# Editing a minibinder against a putative pterin-4-alpha-carbinolamine dehydratase

Target, from Gammaproteobacteria: MNTLINKQCRHYSEDESALNLSEIEQLREFTPEWQYNATENELVRVFHFSDFHQTIDFVNRLAEVVHVQDHHPQLHLSYNRCKVSFNTHTVRGITENDFICAARIDLLAA

Starting minibinder: MSYKMILEDEKNDKGEDVLVAKIYDENGNLLQTQEKVVKFGDEFKVKFKGETITFKFFKMYQPIIVDLPFQ

Modelled complex:
């Protein structure tokens, strides 16, 4: 039951609060391969591929997800891997948006 | 020798999105800049060392970092 992929990202104002650690861990049940990096305050997954062409293809497919959701990650690509890092800059932390996008991006790699 | 590409977008004077690729050597020297006016879904082809990398444009609020596999 992955209800995150049926949700849409929304706008956050500066006055709203990021998720706390307990809330992050609950949502990580839907995206168990994504790690919370407390130092950088980011939700992170590294995706692995056979070669650079497949890595680029993944990024080009990811482009539509993040465009539609209007919520954008930091990307770091190498020959056969792509590190995808999300946070919600407006609240300087993690929100449900980060998990919605993470769950949708997981479907690209399935 | 390892190369790094930084991919980011800008707005031009007309308010159009311009996708910019800058390629640096391992010491941080800028070797190449390539740019194109783009709309969502447009292809942006970056040529370097005889290779072509094709990106589809999407809005980038943070630069995309690419460790290039070429020598």
């Amino acid at each position: 039951m992955n209800t995150l992929i049926n949700k849409q990202c929304r706008h956050y104002s500066e006055d709203e609060s990021a998720l706390n650690l307990s809330e992050i861990e609950q949502l990580r049940e839907f995206t168990p391969e994504w790690q919370y990096n407390a130092t950088e305050n980011e939700l992170v997954r590294v995706f692995h591929f056979s070669d650079f062409h497949q890595t680029i293809d993944f990024v080009n497919r990811l482009a539509e997800v993040v465009h539609v959701q209007d919520h954008h990650p930091q990307l770091h690509l190498s020959y056969n891997r792509c590190k995808v890092s999300f946070n919600t800059h407006t609240v300087r932390g993690i929100t449900e948006n980060d998990f919605i996008c993470a769950a949708r991006i997981d479907l690209l790699a399935a | 020798m390892s190369y790094k590409m930084i991919l980011e977008d800008e707005k031009n004077d007309k308010g159009e999105d311009v996708l910019v690729a800058k390629i640096y050597d391992e010491n941080g020297n800028l070797l190449q800049t390539q740019e194109k006016v783009v709309k969502f879904g447009d292809e942006f082809k970056v040529k370097f060392k005889g290779e072509t990398i094709t990106f589809k444009f999407f809005k980038m609020y943070q630069p995309i970092i690419v460790d290039l596999p070429f020598q």

All structures and binding changes here are computed predictions, not measurements.

## Step 1: D67S

The binder's Asp67, on strand 6, hydrogen-bonds to the target's His76 and Ser78 and pairs backbones with its Leu77. My read on D67S: probably a large loss in predicted affinity, so the starting design remains the current lead. Serine keeps the backbone pairing but loses both other bonds, which likely need aspartate's longer reach and carboxylate.

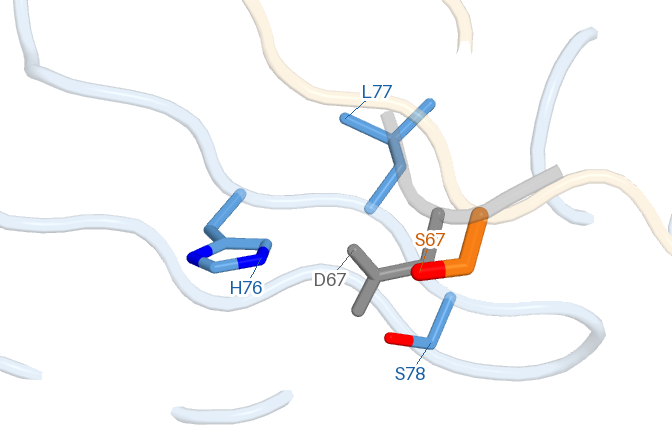
D67S beside target His76, Leu77 and Ser78, with the old side chain gray, the new one orange and target residues blue. Here and below, any dashes link polar atoms that lie close in one sampled model; some don't hold up in repeat predictions, and the text doesn't count them.

## Step 2: F58Y

The binder's loop residue Phe58 rests against the target's helical Ala63 and Val66. The F58Y variant gives a predicted affinity gain and becomes the current lead. Tyrosine only grazes target His67, but binder Phe57 now meets Ala63, and binder Gln62 bonds to the backbone of target His72. The benefit may come from the loop resettling around the more polar ring.

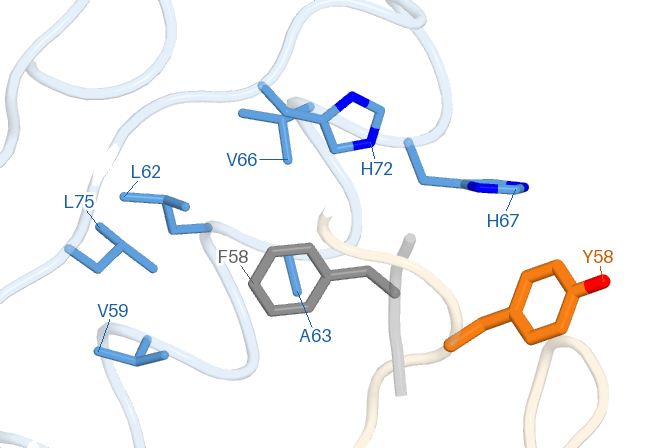
F58Y with target Ala63, Val66, His67 and His72.

## Step 3: P63Y

The binder's Pro63, just before strand 6, brushes target Leu75. For P63Y, the interface is predicted to bind far worse, and the edit is dropped. Tyrosine adds only a faint touch on target Gln74, while target Ala63 trades binder Phe57 for Tyr58. Proline's rigidity may help position the strand.

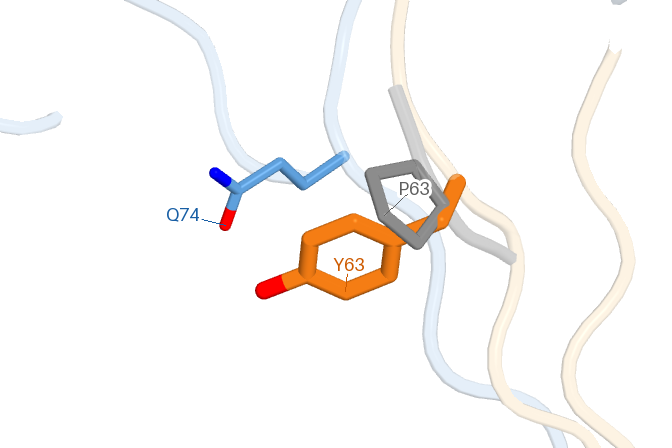
P63Y near target Gln74.

## Step 4: F57N

The binder's loop residue Phe57 covers target Ala63. F57N is predicted to destabilize the complex and is not kept. Asparagine skims target Asn60, Ala63 and Glu64. Binder Phe40 gains contact with Glu64 and binder Met60 with target Leu75, but these apparently do not replace the hydrophobic cover.

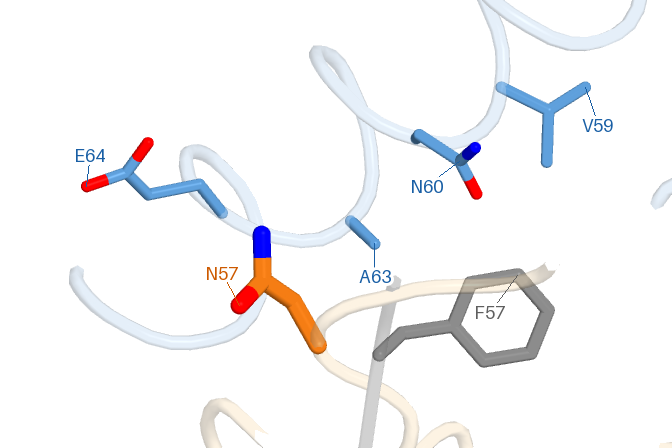
F57N with target Val59, Asn60, Ala63 and Glu64.

## Step 5: K56T, F57L, Y61L, Q62N

In the binder's loop, Lys56 lies against target Asn60 and bonds to it through the backbone. Phe57 covers target Ala63, Tyr61 leans on target His72, and Gln62 bonds to target Gln74 and the His72 backbone. This variant may well bind more tightly than the current lead, by prediction, and replaces it with all four edits.

Binder Thr56 keeps the backbone bond, Leu57 lightly touches the helix, and Leu61 still meets target His72. Binder Asn62 retains both of glutamine's bonds and adds contact with target Pro73, including a bond to its backbone. The shorter amide may fit this loop better, though no edit can be credited alone.

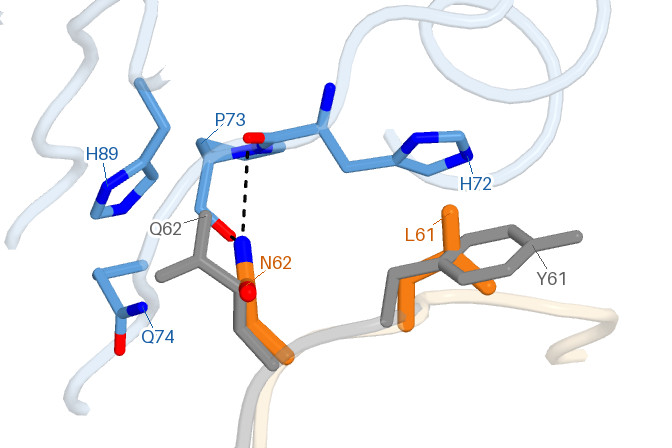
Q62N and Y61L with target His72, Pro73, Gln74 and His89.

## Step 6: F40V, T56R, L57Y, I65H

The binder's loop residue Phe40 spans target Glu64 and His67, Thr56 bonds to target Asn60, and Leu57 grazes the helix. Binder Ile65 pairs with target Leu75 and Leu77 and touches His76. The edited binder is predicted to underperform the current lead, which stays.

Binder Arg56 and His65 preserve the backbone bonds, but Val40 misses Glu64 and Tyr57 finds no stable partner. Binder Met60 also leaves target Ala63 and Val66, so poorer helix coverage is a plausible cause.

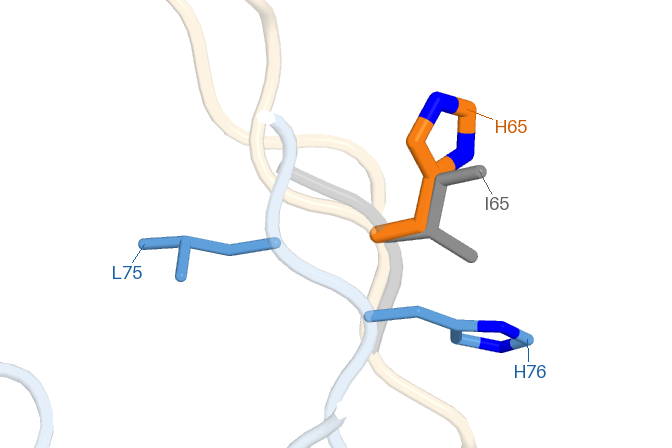
I65H beside target Leu75 and His76.

## Step 7: K59I

The binder's loop residue Lys59 makes a backbone hydrogen bond to target His72. I read K59I as a probable loss in predicted affinity, so lysine stays. Isoleucine makes the same bond, and the contacts do not explain the drop.

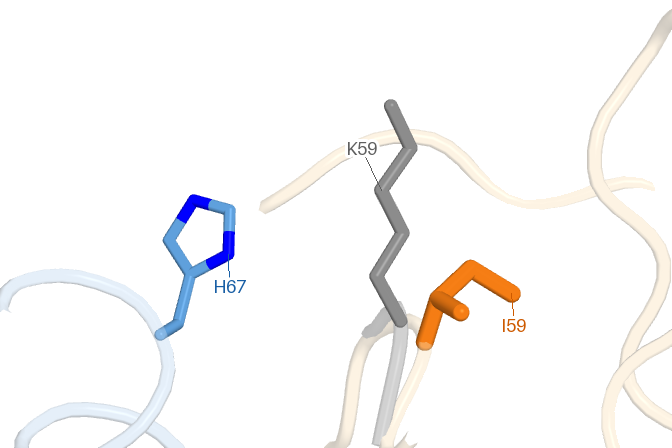
K59I near target His67.

## Step 8: F40I

The binder's Phe40 lies across target Glu64 and His67. F40I brings a predicted affinity loss and is set aside. Isoleucine reaches only His67, and binder Met60 slips off target Val66, although binder Thr56 and Tyr58 gain helix contacts. A broad ring probably covers this surface better than a branched chain.

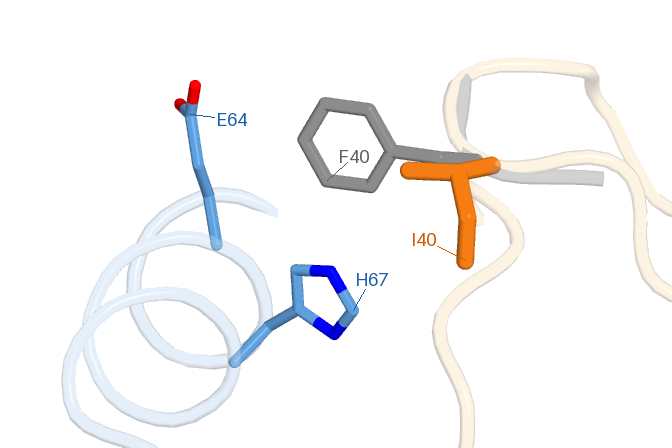
F40I with target Glu64 and His67.

## Step 9: L61T

The binder's Leu61 sits against target His72. With L61T, the interface is predicted to bind about the same, and the current lead keeps leucine. Threonine holds the contact and adds a hydrogen bond to His72, while binder Asn62 loses its bond to that residue's backbone. The two changes may cancel.

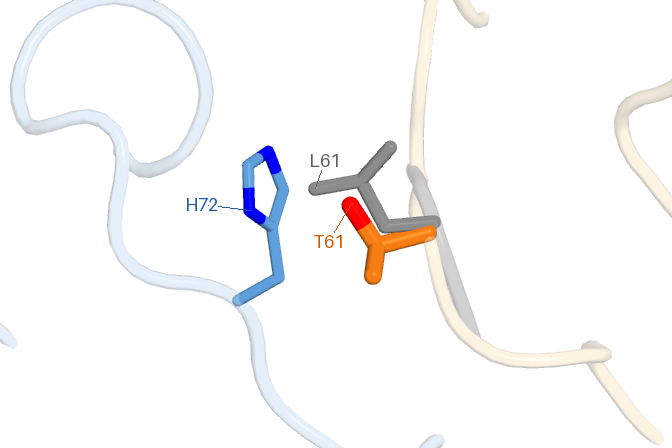
L61T beside target His72.

## Step 10: I53W, T54F, Y58S, M60K

On the binder's strand 5, Ile53 contacts target Phe52 and Ile56, and Thr54 makes a backbone bond to target Asn60. Binder Tyr58 now rests on target His67, and Met60 on target Ala63 and Val66. The predicted outcome is a strongly destabilized complex, so none is kept.

The strand contacts survive, and binder Ser58 adds a bond to target His72. However, binder Lys60 leaves the hydrophobic patch, and Lys59 and Leu61 lose hold of His72. A charge in place of methionine may unsettle the loop, though it is only one of four changes.

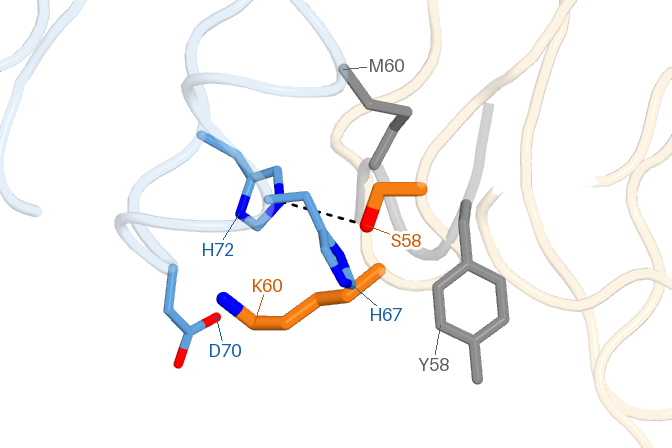
M60K and Y58S with target His67, Asp70 and His72, the old binder laid onto the new pose.

## Step 11: Y58K, L61I, I65V, F70Y

The binder's Tyr58 touches target His67, Leu61 meets target His72, Ile65 pairs with the target strand, and Phe70, near the C-terminus, contacts target Phe52. By prediction, this variant may well bind less tightly than the current lead, and it goes no further.

Binder Ile61 and Val65 keep their contacts, and Lys58 adds a salt bridge to target Glu64, but Tyr70 hardly reaches Phe52. An exposed salt bridge often yields little, and may not offset the weaker aromatic packing.

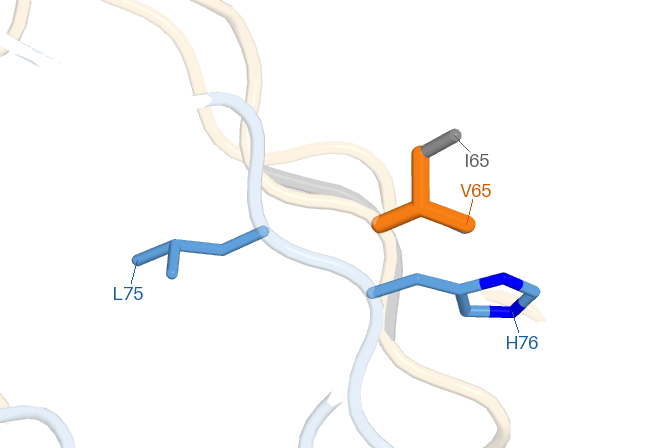
I65V beside target Leu75 and His76.

## Step 12: F55V, M60V, I64V, D67I

The binder's Phe55, Met60 and Ile64 cover the target's Ile56, Ala63 with Val66, and Leu75, respectively. Binder Asp67 bonds to target His76 and Ser78. This binder is predicted to fall far short of the current lead and is discarded. It cannot be placed reliably on the target, so its contacts are unknown. Shrinking three hydrophobic side chains while removing the carboxylate probably takes away too much.

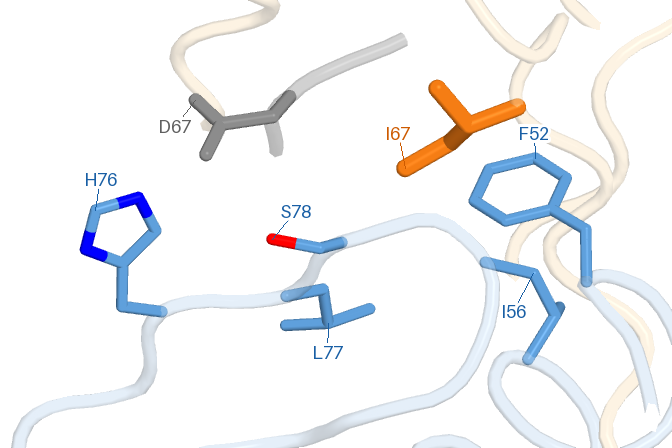
D67I with target His76, Leu77 and Ser78, the variant laid onto the earlier design's pose.

## Step 13: V66F

The binder's Val66, on strand 6, nestles against target Phe52 and Leu77. My read on V66F: probably a large drop in predicted affinity, so valine stays. Phenylalanine additionally reaches target Ile56 and Ser78, but binder Asp67 loses its bond to Ser78. The ring likely crowds the site and disturbs its neighbor.

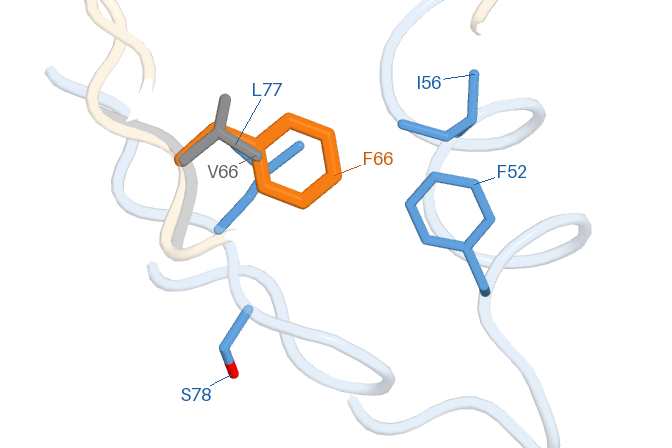
V66F with target Phe52, Ile56, Leu77 and Ser78.

## Step 14: F40S, K59Y, N62Q, F70N

The binder's Phe40 covers target Glu64 and His67, Lys59 bonds to target His72, Asn62 bonds along the target's His72 to Gln74, and Phe70 meets target Phe52. The variant shows a large predicted affinity loss and is dropped.

Binder Ser40 and Asn70 give up nearly all the aromatic packing, Tyr59 lacks the backbone bond, and Gln62 keeps only the His72 bond and a touch on Pro73. Several of these losses probably contribute.

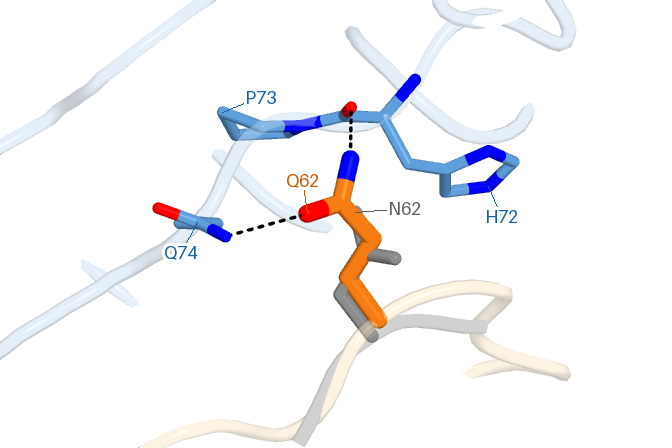
N62Q with target His72, Pro73 and Gln74.

## Step 15: T56I, M60W, P63F, P69W

The binder's Thr56 bonds to target Asn60, Met60 covers target Ala63 and Val66, Pro63 brushes target Gln74 and Leu75, and Pro69 lies against target Phe52 and Tyr79. For this variant, the interface is predicted to bind much worse, leaving the current lead in place.

Binder Ile56 keeps its bond, Trp60 spreads from the helix to target Leu75 and bonds to the Pro73 backbone, and Phe63 pairs with Leu75. Yet binder Trp69 holds no lasting contact, and Asn62 loses its Pro73 bond. Removing two prolines may cost more than the added bulk earns.

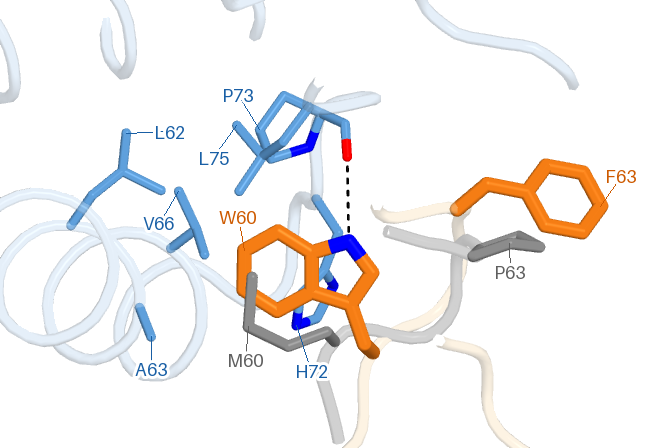
M60W and P63F with target Ala63, Val66, Pro73 and Leu75.

## Step 16: F55T, P63M, D67N, F70Y

The binder's Phe55 contacts target Ile56, Pro63 grazes target Gln74 and Leu75, Asp67 bonds to target His76 and Ser78, and Phe70 touches target Phe52. These edits are predicted to destabilize the complex greatly and are not kept. No dependable bound arrangement emerges. The earlier single edits at binder positions 63 and 67 make those sites suspects, but neither is isolated here.

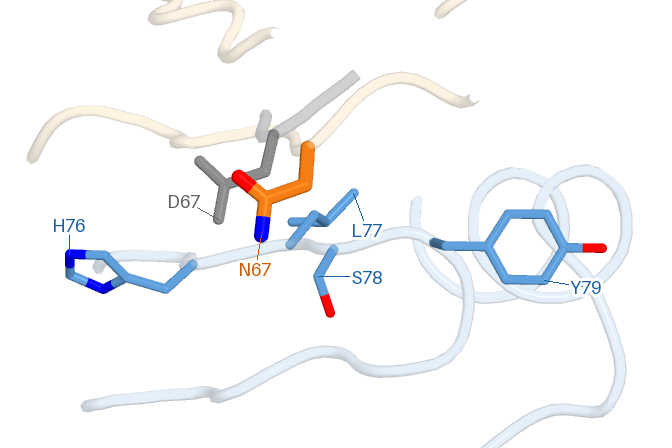
D67N with target His76, Leu77, Ser78 and Tyr79.

## Step 17: Y58L, K59E, M60F, L61Q

The binder's Tyr58 meets target His67, Lys59 and Leu61 engage target His72, and Met60 covers target Ala63 and Val66. By prediction, this variant may well bind far less tightly than the current lead, which stands.

Binder Gln61 still meets His72, but Leu58 only skims Ala63 and Phe60 has no consistent contact. Binder Glu59 gains a bond to His67 but sits near target Asp70. Charge repulsion and lost packing are both plausible costs.

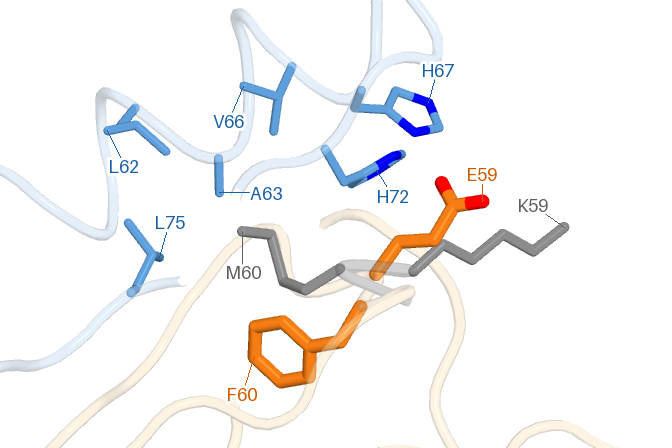
K59E and M60F with target Ala63, Val66, His67 and His72.

## Step 18: T56R, K59G, M60Y, L61G

The binder's Thr56 bonds to target Asn60, Lys59 and Leu61 hold target His72, and Met60 lies on target Ala63 and Val66. This binder is predicted to trail the current lead and is set aside.

Binder Arg56 keeps its bond, but Gly59 and Tyr60 only graze His72, and Gly61 makes no firm contact. Two glycines may leave the loop too flexible.

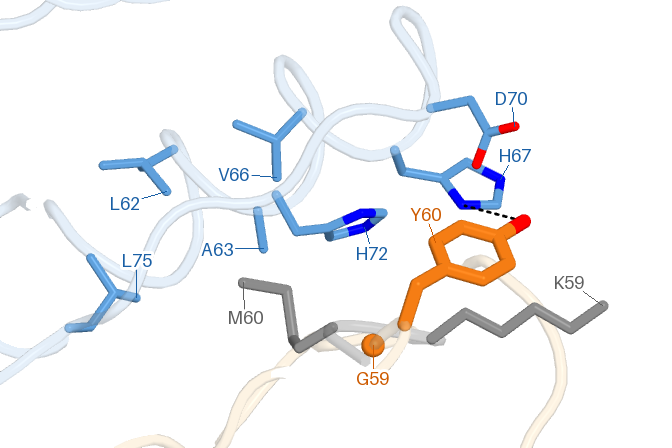
M60Y and K59G with target Ala63, Val66, Asp70 and His72.

## Step 19: M60N

The binder's Met60 covers target Ala63 and Val66. I read M60N as a probable loss in predicted affinity, so methionine stays. Asparagine leaves the patch and just brushes target His72, which binder Leu61 releases, while binder Leu57 settles on Ala63. A short polar side chain seems a poor substitute on this nonpolar surface.

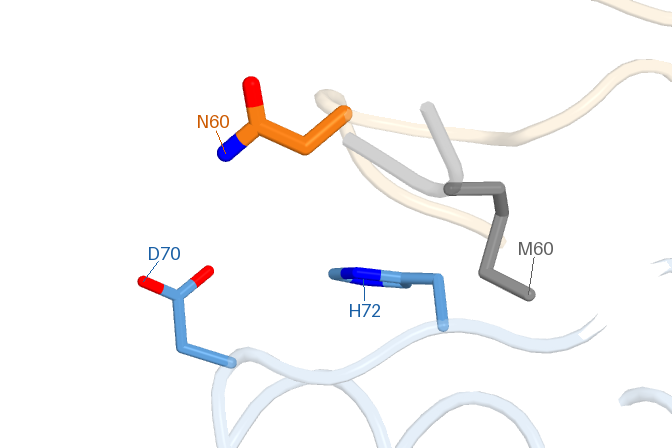
M60N with target Asp70 and His72, the old binder laid onto the new pose.

## What the predictions favor

The best design comes from step 5 and carries K56T, F57L, F58Y, Y61L and Q62N. It is predicted to bind far better than the start, with a confidently modelled interface.

Final sequence: MSYKMILEDEKNDKGEDVLVAKIYDENGNLLQTQEKVVKFGDEFKVKFKGETITFTLYKMLNPIIVDLPFQ

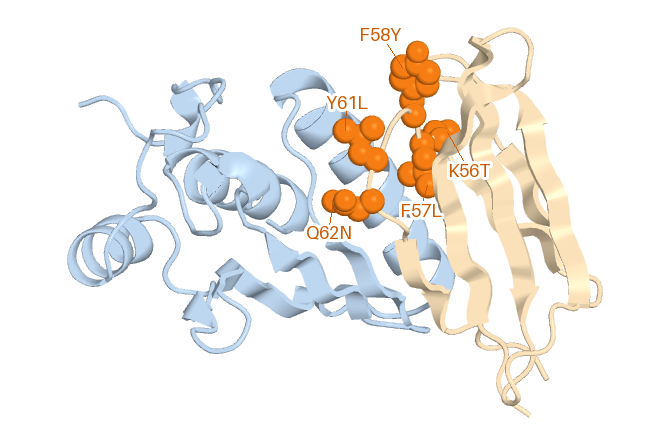
The final complex, with the target pale blue, the binder pale orange and side chains that differ from the start as orange spheres.

Along the target's strand, the predictions favor backbone pairing from binder Ile65 and Asp67, with the aspartate also bonding to target His76 and Ser78. They prefer a compact valine at binder position 66 and proline at 63. Binder Ile53, Phe55, Ile64, Pro69 and Phe70 supply hydrophobic cover for the target's Phe52, Ile56, Leu75 and Tyr79, though none was tested alone.

On the target's helix, they favor binder Phe40 across Glu64 and His67, Tyr58 beside His67, a nonpolar residue at binder position 57, and flexible Met60 over Ala63 and Val66. Binder positions 54 and 56 hold target Asn60 through backbone bonds. Around target His72 to Gln74, the preferred binder residues are Lys59, leucine or threonine at 61, and a short amide at 62.

The predictions argue against shrinking binder Phe40 or Asp67, putting polar side chains at binder positions 57 or 60, and placing large rings at 63 or 66. They also suggest caution with an acid near target Asp70. Extra contacts do not ensure better predicted binding, particularly when a neighboring hydrogen bond is lost.